Scientist: The target is a MaoC-like domain-containing protein: MTGNVSRENLPPAGDLAPGDKIPGAARTVGREQILKYNRYVTGGEDTLNIHTDDETARRAGLPRAIATGRHPVSFISEHLVDLFGVGFCAGGEIDVAFVKPIFPGDILTLTAEVREILPKGDGRRVVLDVALVNQEGAPVTVGSASGLVSSD

The starting minibinder is: MKMSPEEAREFLDERFEEFAEIFDIKFSRRNLRYLRFVVFAQLLGDEEDGRFRVKLNREDLRRFL

Backbone model:
């Protein structure tokens, strides 16, 4: 099982309308995942930086190491693949700002709301306002994302 | 020395769990290639001034798959 409450509860993308809310599941960003993600994006090297080392982060004015902002963007991407399928991969977009640090143990919930639906060829582009919100109710990543829905 | 079908399934399941652990994403076998493509595209995304942008297209998907 892919663990997919969000997948089982998702409406067909073709039925989406402006104002529809399509939240994603809450996800924990663990320290081990932060370190594994860093090794993946750096090609397997363990370097000391604000994402891998608490002392380095403290020297930079943070209380401890923080996640790379791109790491939890994967939660947005997963939601969009679940919603749009190939329509996300073949023409989707993500455009977000990293507005607060993400610490180990943070629990991020994806919020998404349909902002607009634009014609695109014989189909449509569905544009969502998206945010990742931490366990204290604060947005940490905010912006927009979109995917394609074919006419048939 | 040949793996049984069950041993091969367990090997693949272990590998999928490793990927899910790295990305903290729930995978389905149907979506795995698309999710891998999206992660690679995110590595190539444009990050400037605290913003991150990625645009996906069919040609890049075809080349990846």
């Amino acid at each position: 099982m892919t663990g997919n409450v969000s997948r089982e509860n998702l409406p067909p993308a073709g039925d989406l309308a402006p104002g529809d809310k399509i939240p994603g599941a809450a996800r924990t960003v663990g320290r081990e995942q932060i370190l594994k993600y860093n090794r993946y994006v750096t090609g397997g090297e363990d370097t000391l930086n604000i994402h891998t080392d608490d002392e380095t982060a403290r020297r930079a004015g943070l209380p401890r190491a923080i996640a790379t902002g791109r790491h939890p963007v994967s939660f947005i991407s997963e939601h969009l693949v679940d919603l749009f399928g190939v329509g996300f991969c073949a023409g989707g977009e993500i455009d977000v700002a990293f507005v607060k640090p993400i610490f180990p143990g943070d629990i991020l919930t994806l919020t998404a709301e349909v902002r607009e639906i634009l014609p695109k060829g014989d189909g449509r582009r569905v544009v969502l306002d998206v945010a990742l919100v931490n366990q204290e109710g604060a947005p940490v990543t905010v912006g927009s994302a979109s995917g394609l829905v074919s006419s048939d | 020395m040949k793996m049984s079908p069950e041993e091969a399934r367990e090997f693949l399941d272990e590998r999928f769990e490793e990927f899910a652990e790295i990305f903290d994403i729930k995978f389905s076998r149907r979506n795995l290639r698309y999710l891998r493509f999206v992660v690679f595209a995110q590595l190539l995304g444009d990050e400037e001034d605290g913003r991150f942008r990625v645009k996906l297209n069919r040609e890049d998907l075809r080349r990846f798959l």

Every structure and outcome here is computed, with nothing measured in a lab.

What does N31Y do to the binder?

Colleague: It ranks about the same, so the starting design remains our template. In helix 2, N31 touches target V81 and hydrogen-bonds to D82. Tyrosine keeps neither contact, suggesting both are dispensable.

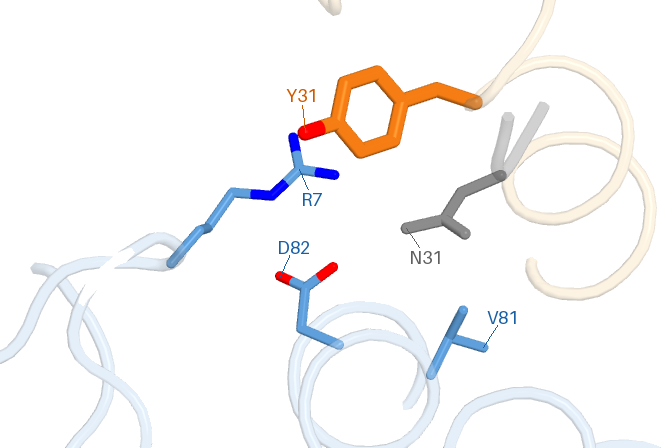
N31Y near target R7, V81 and D82, with the old side chain gray, the new one orange and target residues blue. Throughout, dashed lines are the polar contacts of just the one model drawn; the discussion ignores those that don't recur across predictions.

Scientist: And R51K/L56K/R58K?

Colleague: That mutant is predicted to bind more weakly. On strand 2, K51 loses arginine's salt bridge to target D95. Loop residue K56 puts a charge against the target's nonpolar F88 and C89 and loses a backbone bond to G91. K58, in helix 3, keeps its backbone bond to target A90 but loses the packing. Any of these could contribute.

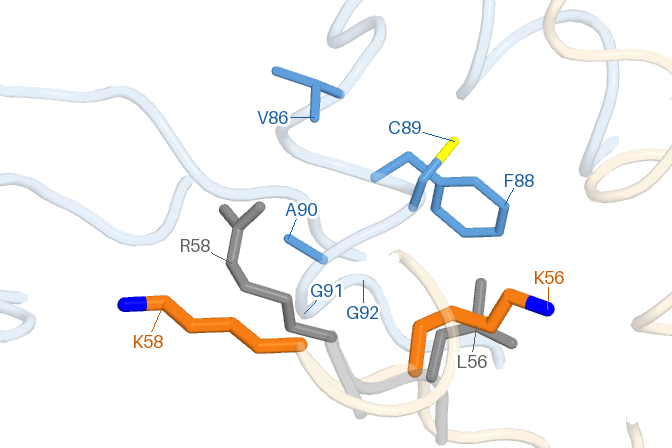
L56K and R58K with target V86, F88, C89, A90, G91 and G92.

Scientist: How about F37W/R53P?

Colleague: It ranks worse. W37 in helix 2 adds a hydrogen bond to target C89's backbone, but P53 gives up a salt bridge to target D95. Proline also suits strands poorly, making it a plausible cause, though it isn't tested alone.

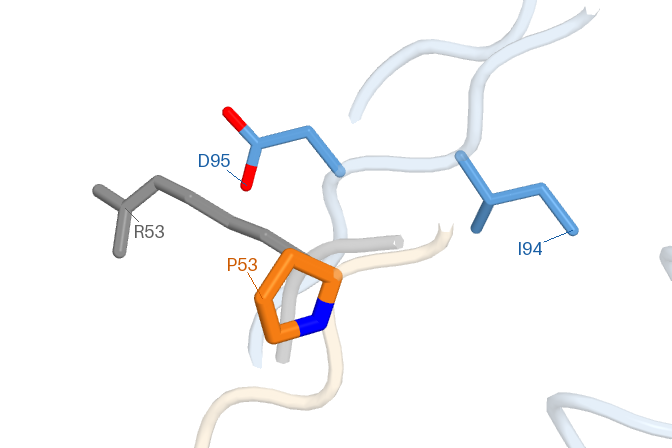
R53P beside target I94 and D95.

Scientist: What about R53K?

Colleague: The predicted effect is neutral, and the template stands. Lysine still lies against target D95 without the salt bridge, so that bridge seems unnecessary.

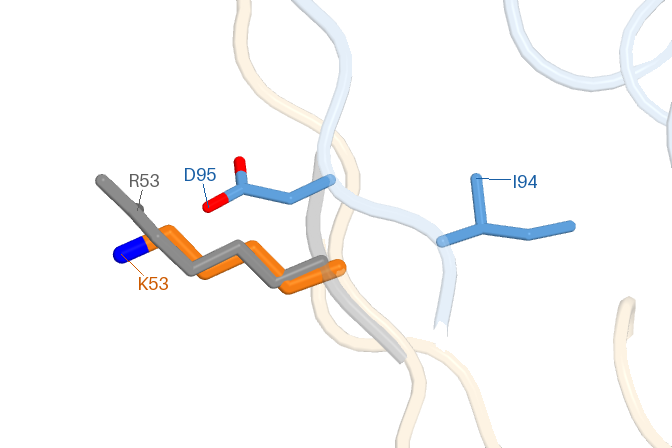
R53K beside target I94 and D95.

Scientist: And R30Q?

Colleague: The ranking hardly moves. R30, in helix 2, only grazes target R7, and glutamine finds no lasting partner, so there was apparently little to lose.

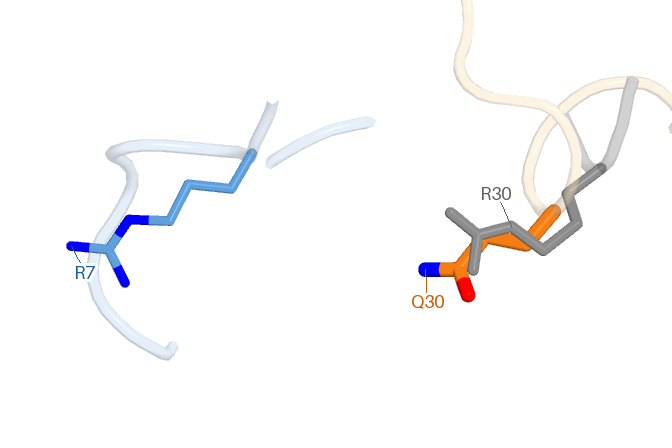
R30Q near target R7.

Scientist: What happens with L61F?

Colleague: It outperforms in silico and becomes the template. In helix 3, leucine touches target C89, while the larger phenylalanine also reaches V86, probably covering this hydrophobic patch better. Elsewhere, helix 1 gains packing, though binder E21 loses its salt bridge to target K36.

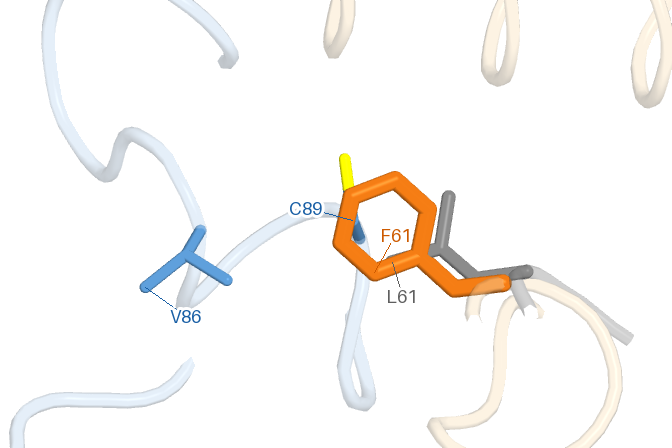
L61F with target V86 and C89.

Scientist: How does F23E/F52W fare?

Colleague: It is less likely to bind, by the model. F23, in helix 1, nestles against target Y37, H71, S74 and F75. Glutamate adds hydrogen bonds there but loses target F75 and a backbone bond to R27. W52 preserves phenylalanine's contacts on strand 2, so I suspect the cost of burying E23's charge, although the changes aren't separated.

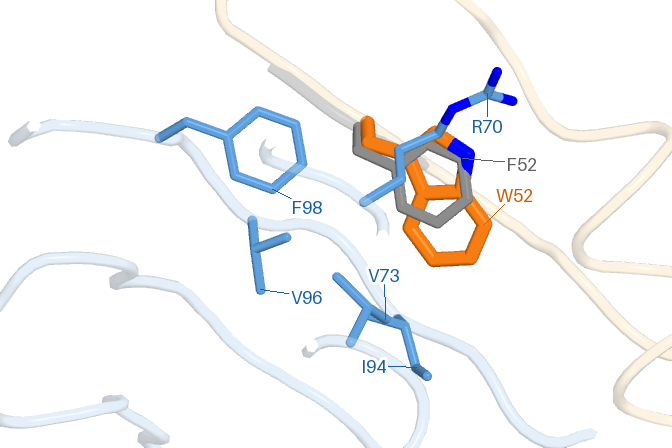
F52W among target R70, V73, I94, V96 and F98.

Scientist: And K55E?

Colleague: The predicted effect is negative. K55 on strand 2 rests against target E93. Glutamate puts two negative charges together, and they probably repel.

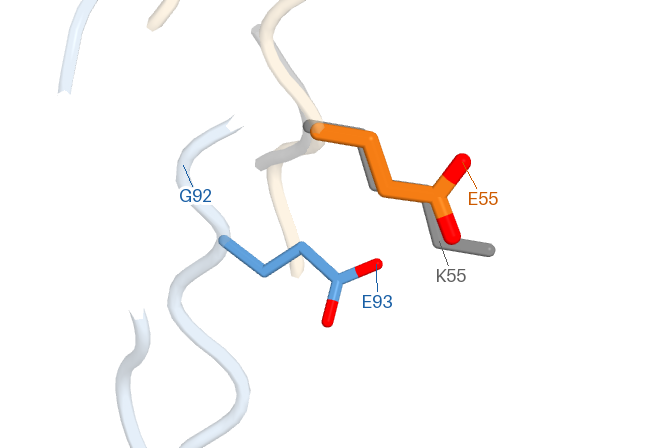
K55E beside target G92 and E93.

Scientist: What does F16V/Y34I do?

Colleague: It is predicted to bind more tightly, and both changes join the template. In helix 1, V16 drops a glancing contact with target Y40. In helix 2, Y34 lay against target G85, V86 and C89, whereas I34 meets E78. Binder E21 also regains its bridge to target K36. The helices may settle better, but neither change can take sole credit.

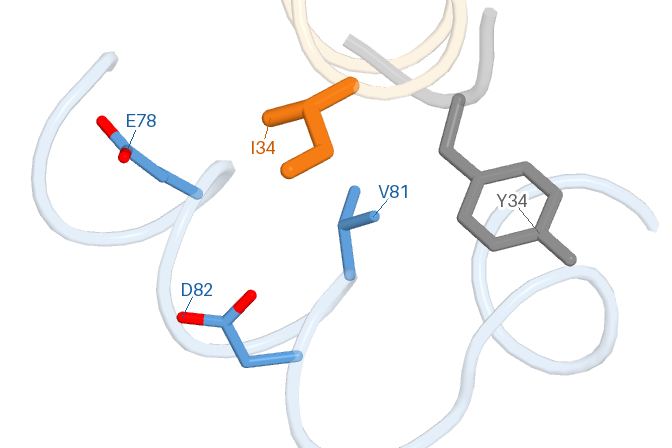
Y34I near target E78, V81 and D82, with the old binder laid onto the new pose.

Scientist: And R9K/R29K/L35F?

Colleague: It ranks far worse. Position 9 is in helix 1 and the others in helix 2, and none holds a steady target contact before or after. Binder I22 loses its hold on target H71, but the contacts don't identify a cause.

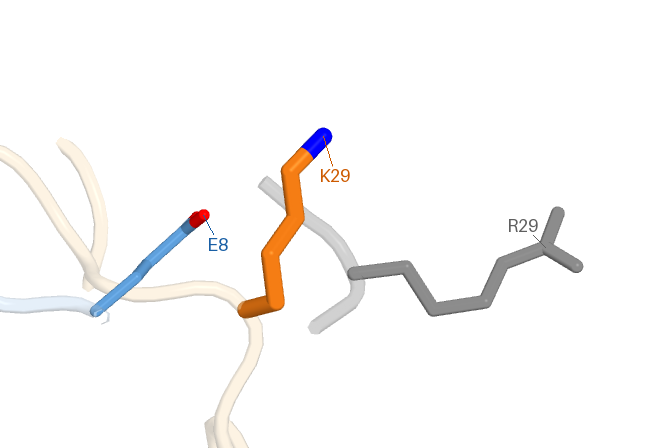
R29K near target E8, with the old binder laid onto the new pose.

Scientist: What about L35F alone?

Colleague: It underperforms badly in silico, so it could account for the previous result. Neither side chain steadily touches the target, yet binder I34 loses target E78, and binder F37 loses target V81 and V86. Perhaps the bulkier ring disturbs how helix 2 sits.

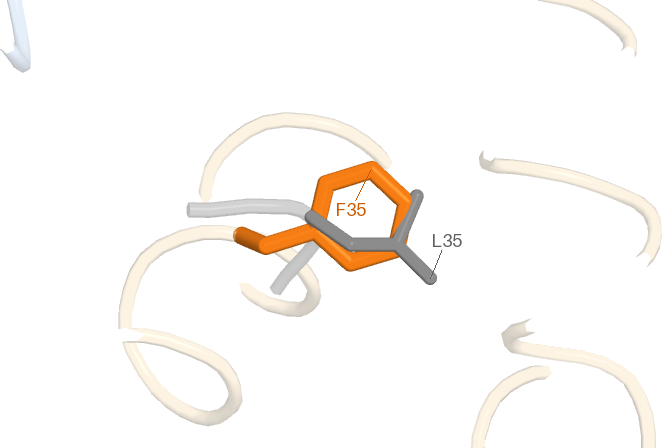
L35F, with no target residue close enough to draw.

Scientist: And L35F/Q42E/K55E?

Colleague: That mutant is far less likely to bind, by the model. F35 now touches target E78. E42, in helix 2, trades hydrogen bonds with target Y37 and R70's backbone for ones with S74 and S77, and E55 again faces target E93. L35F and K55E are each unfavorable alone, so this says little about Q42E.

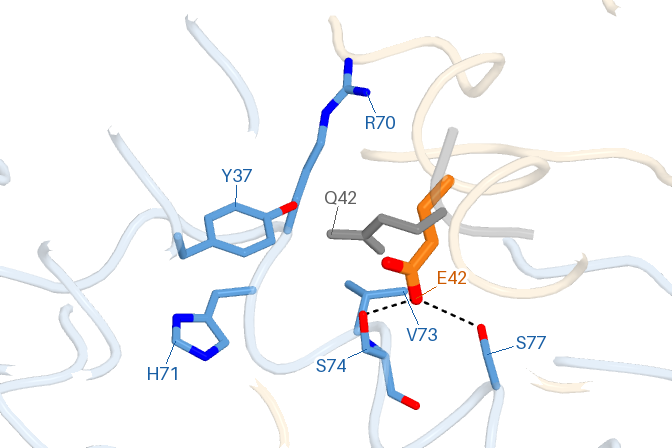
Q42E among target Y37, R70, H71, V73, S74 and S77.

Scientist: How about V38R/G50I/N57Y?

Colleague: It ranks far worse, and the model can't place the binder reliably. In the template, V38 in helix 2 fits against target S74, S77 and E78. In the loops, G50 pairs with target F98's backbone and N57 skims target C89 through G91. Arginine may be too large, or isoleucine may strain a glycine turn, but both are guesses.

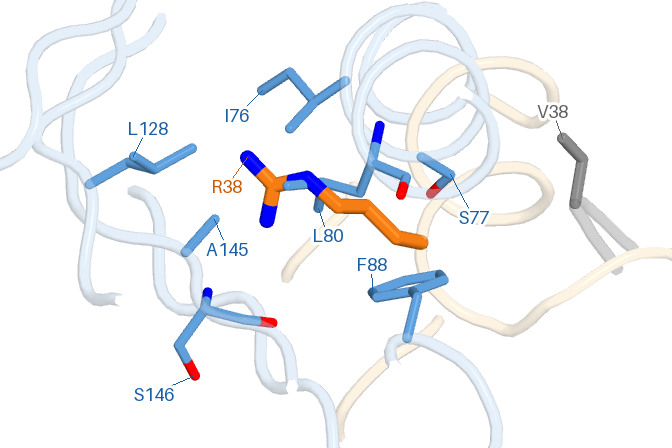
V38R laid onto the earlier design's pose, near target residues including I76, S77, L80 and F88.

Scientist: And N57D?

Colleague: The prediction is essentially unchanged, so N57 stays. Aspartate brushes target C89, A90 and G91 just as lightly, which may be why its charge is tolerated.

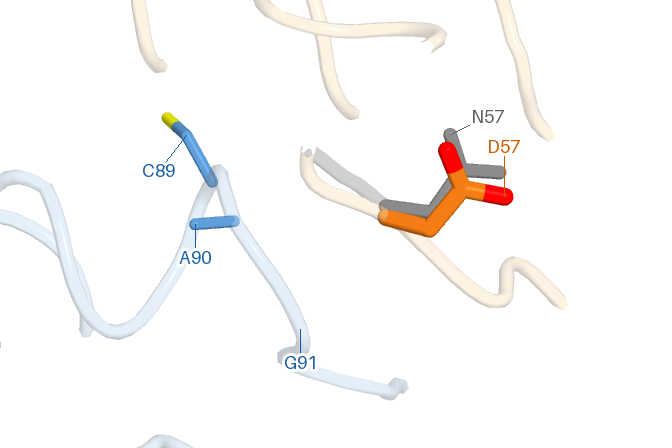
N57D beside target C89, A90 and G91.

Scientist: What does L65R do?

Colleague: It is predicted to bind much more weakly. Neither residue at the binder's C-terminus has a stable target partner, but binder I34 and F37 lose the same contacts as with L35F alone. The leucine may support the binder's own fold.

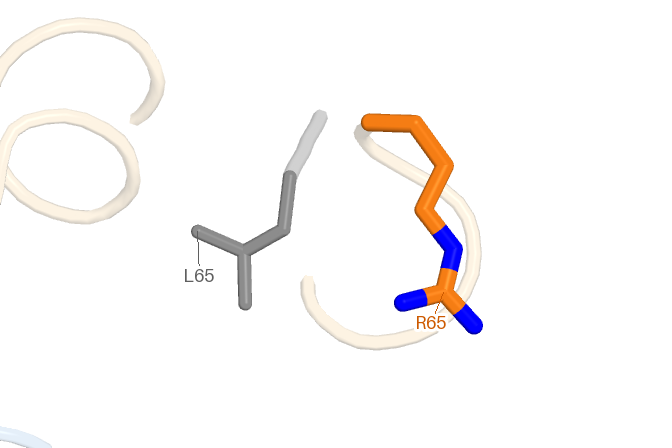
L65R, with no target residue near enough to show.

Scientist: And G45Q?

Colleague: The predicted effect is strongly negative. This loop glycine scarcely meets target R70. Q45 gains a backbone hydrogen bond there, but binder E21 and I22 lose target K36 and H71, respectively. Glycine may allow a loop shape that keeps helix 1 seated.

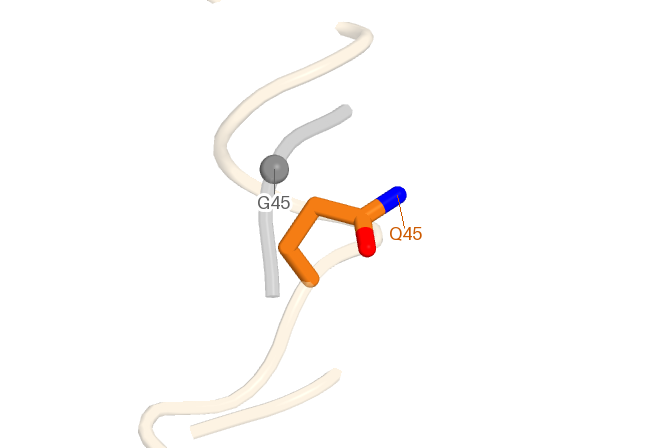
G45Q, with no target residue within drawing range.

Scientist: How does E17D/F27L/Q42E fare?

Colleague: It ranks better and becomes the template. Positions 17, in helix 1, and 27, in a loop, have no steady target contact either way. Q42 hydrogen-bonded to target Y37 and R70, and E42 adds a salt bridge to R70, a hydrogen bond to Y40 and packing against both tyrosines. Charge pairing is a plausible explanation, though Q42E isn't isolated and made no such bridge in the earlier combination.

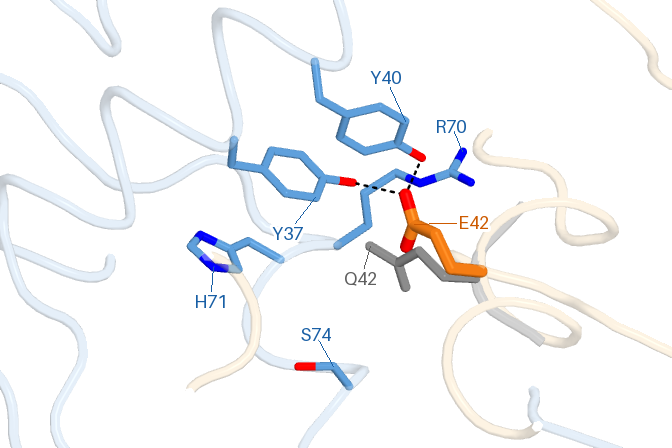
Q42E among target Y37, Y40, R70, H71 and S74.

Scientist: And F19P?

Colleague: It underperforms by a wide margin in silico. F19 leans on target Y40. With proline that contact vanishes, the binder shifts, and its E21 and I22 let go of target K36. Proline lacks the backbone NH that helices rely on, so it probably distorts helix 1.

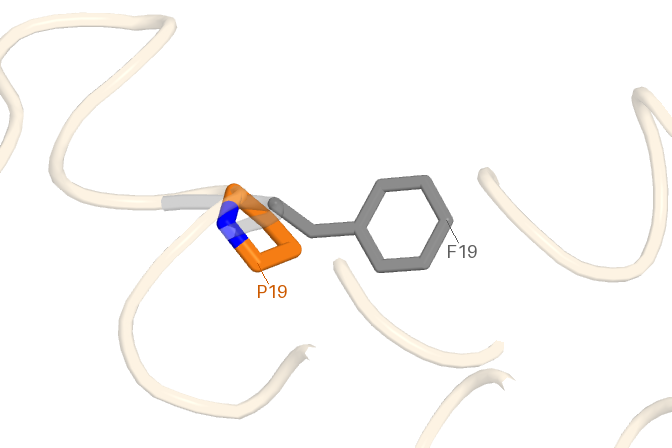
F19P, with the old binder laid onto the new pose and no target residue close enough to draw.

Scientist: Which design comes out best?

Colleague: The one carrying F16V/E17D/F27L/Y34I/Q42E/L61F, which ranks far better than the start and has a confidently predicted interface: MKMSPEEAREFLDERVDEFAEIFDIKLSRRNLRILRFVVFAELLGDEEDGRFRVKLNREDFRRFL

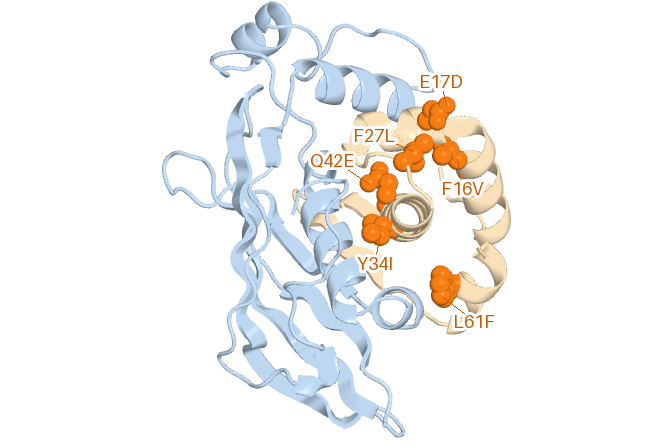
The final complex, with the target pale blue, the binder pale orange and side chains that differ from the start as orange spheres.

Scientist: So what does this target want from a binder?

Colleague: The predictions favor backbone pairing from binder G50, F52, V54 and L56 to target F98, V96, I94 and G92. Alongside, they favor positive side chains at binder 51, 53 and 55, facing target D95 and E93, with lysine sufficient at 53.

The target's patch around V86, F88 and C89 takes hydrophobic residues, here binder F37, L56 and F61. Helix 1 sets nonpolar F11, F19, I22 and F23 around target Y37, Y40 and H71, with acidic E21 at target K36. Helix 2 offers compact I34 and V38 to target E78, and acidic E42 to target R70.

The predictions argue against a negative charge at binder 55, proline at 19, and, less certainly, proline at 53 or charges at 23, 38 and 56. They also favor keeping binder L35, G45 and L65, which hardly touch the target but may hold the contacting residues in place.